The target is the hydrogenase maturation factor HybF from Escherichia coli O6:H1: MHELSLCQSAVEIIQRQAEQHDVKRVTAVWLEIGALSCVEESAVRFSFEIVCHGTVAQGCDLHIVYKPAQAWCWDCSQVVEIHQHDAQCPICHGERLRVDTGDSLIVKSIEVE

The starting binder is a nanobody, numbered sequentially along its chain: EVQLLESGGGEVQPGGSLRLSCAASGSVDYDYWDSWYRQAPGKQREWVSTISQDGRTEYAESVKGRFTISRDNAKNTLYLQMSSLRAEDTAVYYCARTVYFPDVGGFYITYWGQGTLVTVKP

All structures and binding changes here were computed rather than measured, and reflect how a model judged each variant's interface.

## Trial 1: Y111W

The first substitution replaced Tyr111, which lay against target Val112 from the binder's CDR3 loop, with tryptophan. Predicted binding was stronger, and this variant became the baseline. Trp111 met the same valine, so the gain may have come from a larger ring covering that hydrophobic side chain more fully.

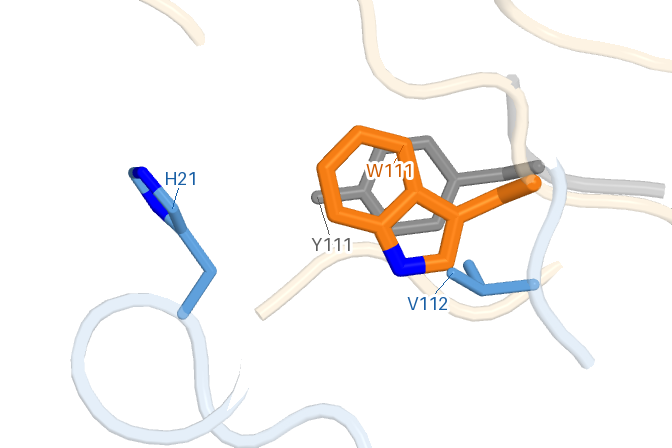
Y111W is shown with the old side chain in gray, the new one in orange, and target His21 and Val112 in blue. In every panel, a dashed line is a polar contact in that particular model; the text follows the consensus of the predictions, so the two can differ.

## Trial 2: Q53L+F107M

Binder Gln53 in CDR2 had no consistent contact with HybF, while Phe107 in CDR3 rested on target Gln17, Val107 and Ile110. With Q53L+F107M the modelled interaction got stronger, and both substitutions were carried forward. Met107 kept the same partners, although binder Ile109 lost touch with target His21. A flexible methionine may have fitted this patch better than a rigid ring, but its effect was not separated from that of Leu53.

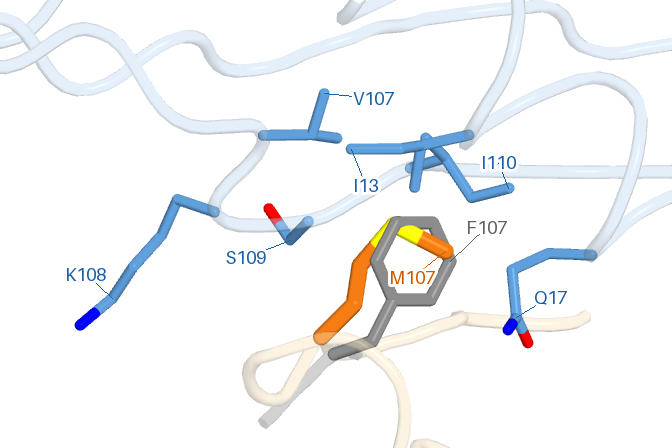
F107M is shown among target Ile13, Gln17, Val107 and Ile110.

## Trial 3: M107Y+Y108S

Neighboring CDR3 residues changed together in M107Y+Y108S. Met107 touched target Gln17, Val107 and Ile110, while Tyr108 leaned on target Ser109 and formed backbone hydrogen bonds with Lys108 and Ile110. The pair was predicted to destabilize the complex greatly, so the baseline stood.

Tyr107 hydrogen-bonded to target Gln17 and touched Lys108, but left Val107 and Ile110. Ser108 kept the backbone bonds without the Ser109 contact. Lost packing probably outweighed the gains, which included contacts from binder Glu1 and Ile109 to target His21.

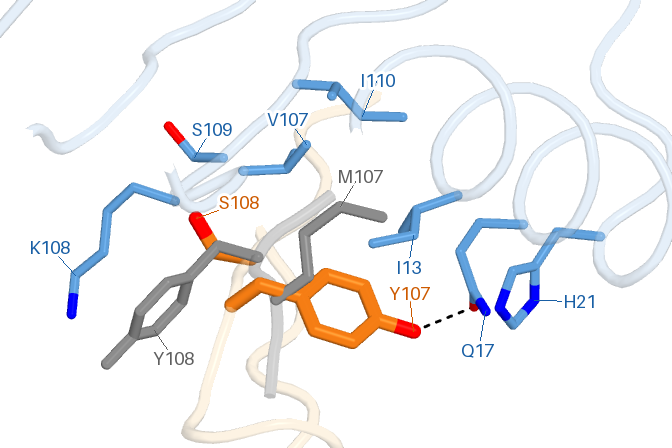
M107Y+Y108S is shown with target Gln17 and the stretch from Val107 to Ile110.

## Trial 4: D103Q+W111F

In CDR3, Asp103, which had no regular target partner, became glutamine, and Trp111, which covered target Val112, became phenylalanine. Predicted binding was weaker, and neither substitution was kept. Yet contacts were added: Gln103 hydrogen-bonded to target Gln17, Phe111 touched His21 as well as Val112, and binder Met107 reached target Ile13. These contacts did not explain the loss, though the smaller ring at position 111 may have contributed.

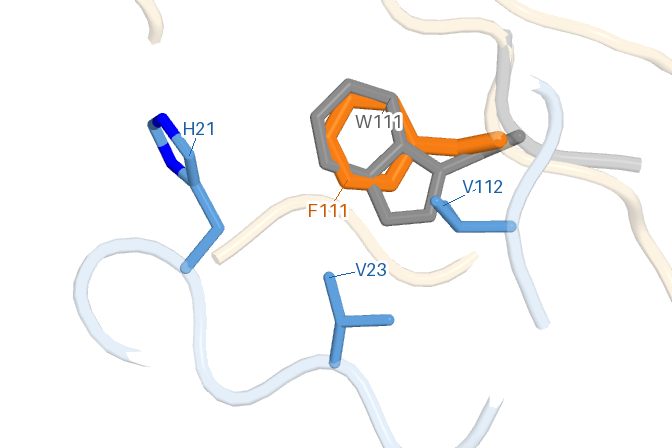
W111F is shown beside target His21, Val23 and Val112.

## Trial 5: Y100V

Tyr100, a CDR3 residue with no lasting hold on the target, was changed to valine. The modelled interaction got much weaker, and the baseline kept its tyrosine. The variant could not be placed reliably on HybF. No direct contact accounted for this, but Tyr100 may have supported the loop's shape from within the binder, as large aromatic residues often do.

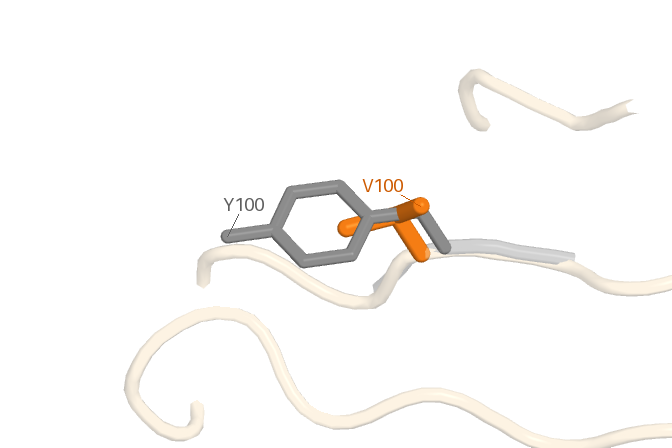
Y100V is shown with no target residue close enough to be drawn.

## Trial 6: V104L+Y108Q+W111Y

This trial combined V104L+Y108Q+W111Y, all in CDR3. Val104 grazed target Ile13, Arg16 and Gln17, Tyr108 was backbone-bonded to the target strand and touched Ser109, and Trp111 lay on target Val112. Predicted binding was far weaker, and the set was dropped. With no dependable model of the complex, new contacts could not be read. Undoing the favorable tryptophan of trial 1 probably played a part, but the individual effects were not separated.

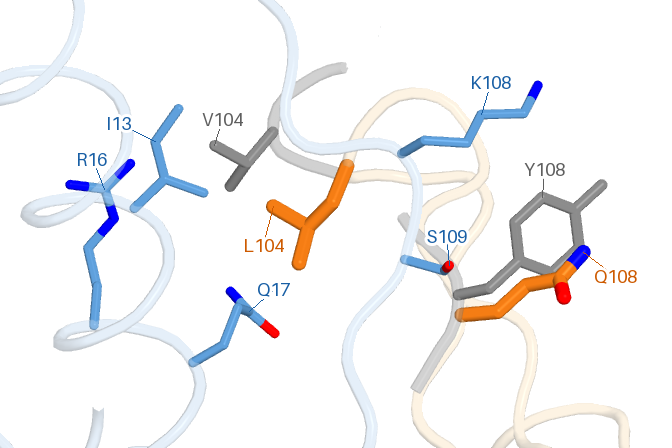
V104L+Y108Q is shown with target Ile13, Arg16, Gln17, Lys108 and Ser109.

## Trial 7: Y30G+R56S+Y108Q

Here Y108Q was joined by Y30G in CDR1 and R56S in CDR2. Neither Tyr30 nor Arg56 consistently reached HybF, whereas Tyr108 touched target Ser109 and bonded to the backbone of Lys108 and Ile110. The combination was predicted to stabilize the complex and became the new baseline.

Gln108 preserved all those contacts. Backbone hydrogen bonds do not require an aromatic side chain, and a slender, polar one may have suited the neighborhood of target Lys108 and Ser109. This trial alone could not assign the credit.

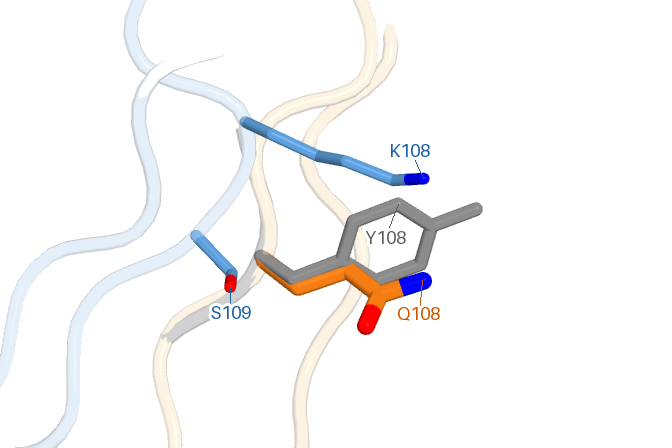
Y108Q is shown next to target Lys108 and Ser109.

## Trial 8: F101Q+M107Y+T110I

These substitutions all altered CDR3 contact residues. Phe101 rested on target His21, Met107 met target Gln17 and Val107, and Thr110 touched target Glu111 while bonding to the backbone of Ile110 and Val112. The modelled interaction became far weaker, leaving the baseline in place. No trustworthy binding arrangement emerged. Possible causes included removing the ring beside His21, putting a bulky tyrosine at position 107, and losing a hydroxyl next to the charged Glu111.

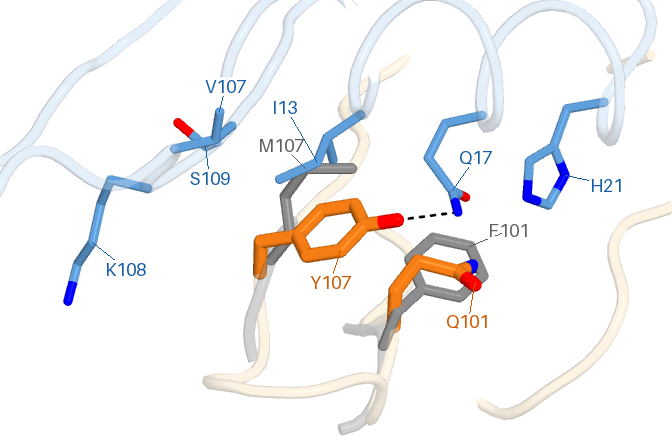
F101Q+M107Y is shown near target Ile13, Gln17, His21 and Val107.

## Trial 9: Q108Y

Binder Gln108, which touched target Ser109 and bonded to the backbone of Lys108 and Ile110, was returned to tyrosine. Predicted binding was weaker, so glutamine stayed. Tyr108 retained those contacts and also pressed against Lys108. Elsewhere, binder Arg45 gained a salt bridge to target Glu111, and binder Glu1 lost its packing against target Asp22. This single substitution isolated a preference for glutamine over tyrosine, although the contacts gave no clear reason for it.

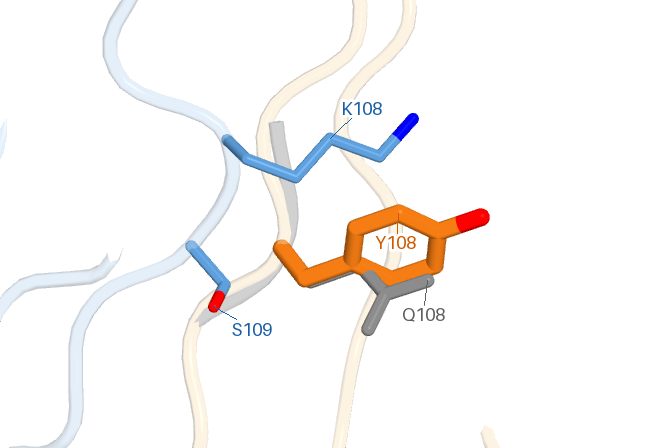
Q108Y is shown alongside target Lys108 and Ser109.

## Trial 10: D29N

Asp29 in CDR1, which made no persistent target contact, became its neutral counterpart, asparagine. Predicted binding was essentially unchanged, and the substitution was not adopted. Asn29 found no partner either, though neighboring Val28 now touched target His21. The charge at this position seemed to matter little.

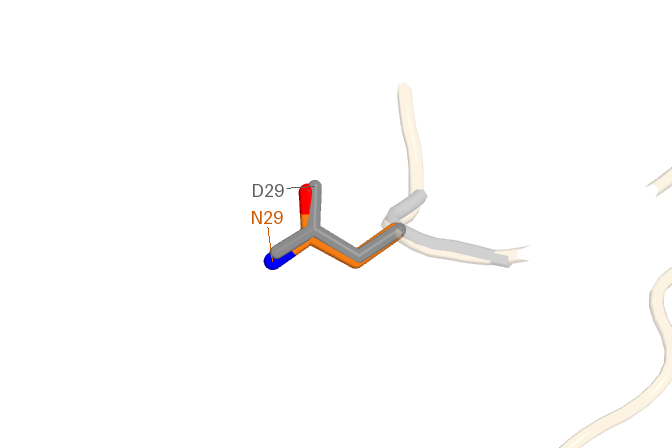
D29N is shown without target residues, as none lies near enough.

## Trial 11: I109F

Phenylalanine replaced CDR3 residue Ile109, which nestled against target Ile110 and Val112. This was predicted to destabilize the complex severely, and isoleucine was retained. The binder no longer had a well-defined position on HybF. Both side chains are hydrophobic, so shape was the likely problem: a broad, rigid ring may not have fitted where the branched isoleucine did.

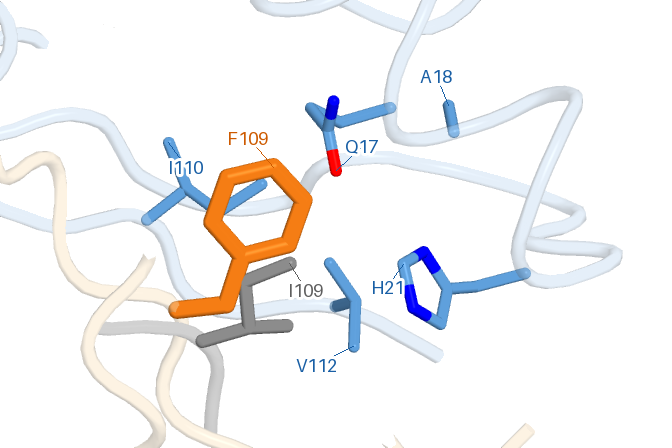
I109F is shown among target Gln17, Ala18, His21, Ile110 and Val112.

## Trial 12: W111Q

In the baseline, binder Trp111 lay against both His21 and Val112 of the target. Changing it to glutamine made the modelled interaction much weaker, so tryptophan remained. The resulting complex was too uncertain to inspect. A smaller, polar amide presumably could not replace the wide aromatic face, in line with the preference for the larger ring in trial 1.

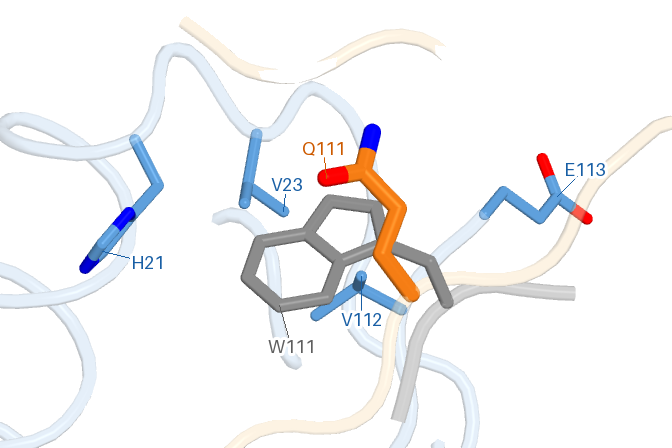
W111Q is shown with target His21, Val23, Val112 and Glu113.

## Trial 13: D31P+V104L+G106D

D31P in CDR1 accompanied V104L+G106D in CDR3. Asp31 had no settled target contact, Val104 sat against target Gln17, and Gly106 only brushed target Lys108. Predicted binding was weaker, and the baseline was unchanged.

Leu104 still met Gln17, Pro31 found no partner, and Asp106 formed no salt bridge with Lys108. Binder Val28, Arg45 and Met107 gained contacts with target His21, Glu111 and Ile13, respectively. However, binder Trp112 lost its backbone bond to target Val112, and binder Glu1 no longer rested on Asp22. Adding proline and removing glycine both restrict a backbone, which may have disturbed the fit.

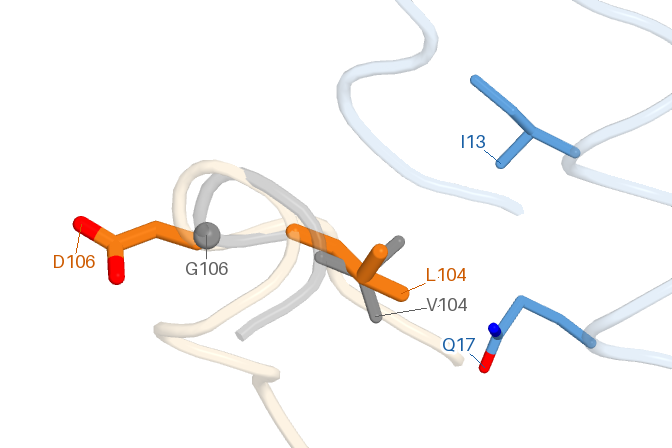
V104L+G106D is shown with target Ile13 and Gln17.

## Trial 14: M107Y+T110R+W111H

This set changed CDR3 residues lying along the target strand. Met107 contacted target Gln17 and Val107, Thr110 was backbone-bonded to the strand and touched Glu111, and Trp111 covered target His21 and Val112. A large destabilization of the complex was predicted, and the set was discarded. Arginine could in principle pair with Glu111, but there was no reliable structure in which to check. Shrinking Trp111 was a plausible cause, and Tyr107 again appeared in an unfavorable combination.

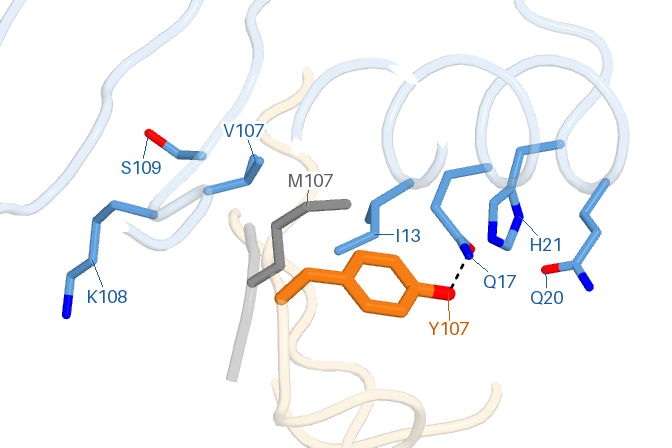
M107Y is shown near target Ile13, Gln17, Gln20, His21 and Val107.

## Trial 15: V104L+M107F+W111Y

V104L was combined with a return to the starting residues at binder positions 107 and 111. On the target, Val104 had touched Gln17, Met107 had met Gln17 and Val107, and Trp111 had covered His21 and Val112. The modelled interaction got far weaker, and nothing was carried forward.

Leu104 only skimmed Gln17, and Tyr111 kept Val112 but lost His21. Phe107 added target Ser109 and Ile110, binder Ile109 reached His21, and binder Glu1 formed a salt bridge with target Lys24. Reduced coverage at positions 104 and 111 may have mattered more than these additions.

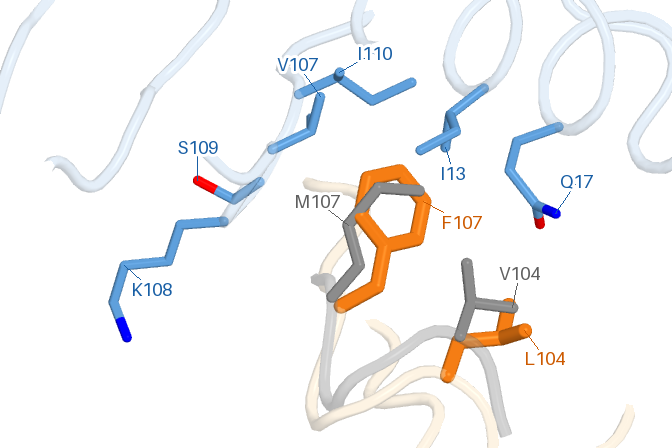
V104L+M107F is shown with target Ile13, Gln17 and the stretch from Val107 to Ile110.

## Trial 16: G106D+Q108Y+W111Y

Before these CDR3 substitutions, Gly106 lightly touched target Lys108, Gln108 paired with the target backbone and met Ser109, and Trp111 rested on target His21 and Val112. Predicted binding was much weaker, and the baseline held. The variant's placement was too doubtful to yield contacts. Tyrosine had been less favorable in single-substitution comparisons at both 108 and 111, so those costs probably combined, while the part played by Asp106 remained unknown.

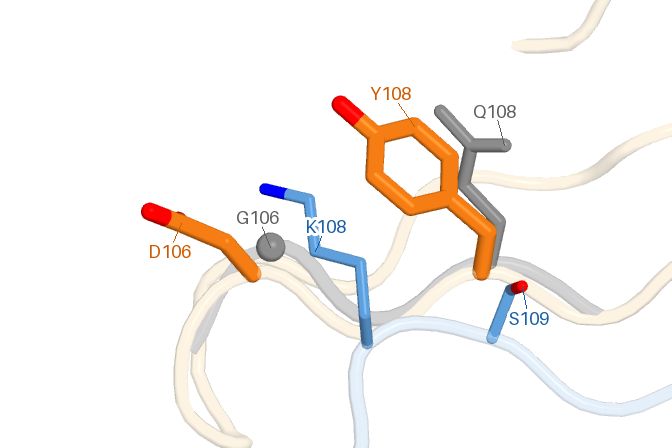
G106D+Q108Y is shown beside target Lys108 and Ser109.

## What the predictions favored

The best design was the baseline from trial 7, carrying Y30G+Q53L+R56S+F107M+Y108Q+Y111W. Its predicted binding was far stronger than that of the starting nanobody, and its interface was modelled with moderate confidence.

Final sequence: EVQLLESGGGEVQPGGSLRLSCAASGSVDGDYWDSWYRQAPGKQREWVSTISLDGSTEYAESVKGRFTISRDNAKNTLYLQMSSLRAEDTAVYYCARTVYFPDVGGMQITWWGQGTLVTVKP

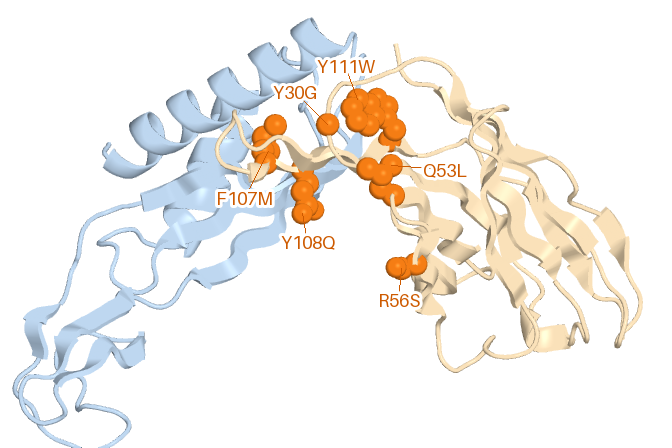
The final complex is shown with HybF in pale blue, the binder in pale orange, and side chains that differ from the start as orange spheres.

The predictions favored a CDR3 running alongside HybF's C-terminal strand. Binder Gln108, Thr110 and the adjoining framework residue Trp112 made backbone hydrogen bonds along target Lys108, Ile110 and Val112, with Trp112 also bonding to Glu111. On the nearby target helix, His21 and Gln17 were met by binder Phe101 and Val104.

The clearest side-chain preferences came from single substitutions. Binder position 111 favored tryptophan's large ring over target His21 and Val112, and position 109 favored compact isoleucine against target Ile110 and Val112. Glutamine was preferred to tyrosine at 108, and tyrosine to valine at 100, despite its lack of a regular target partner. Methionine at 107 appeared to suit target Gln17 and Val107, though it was never tested alone.

The predictions argued against a smaller residue at binder position 111, phenylalanine at 109 and valine at 100. Tyr107, Leu104 and Asp106 appeared only in unfavorable combinations, so the case against each was less certain. Extra hydrogen bonds or salt bridges were not enough to strengthen predicted binding, and the favored design combined backbone pairing with well-fitted hydrophobic side chains between the target's strand and helix.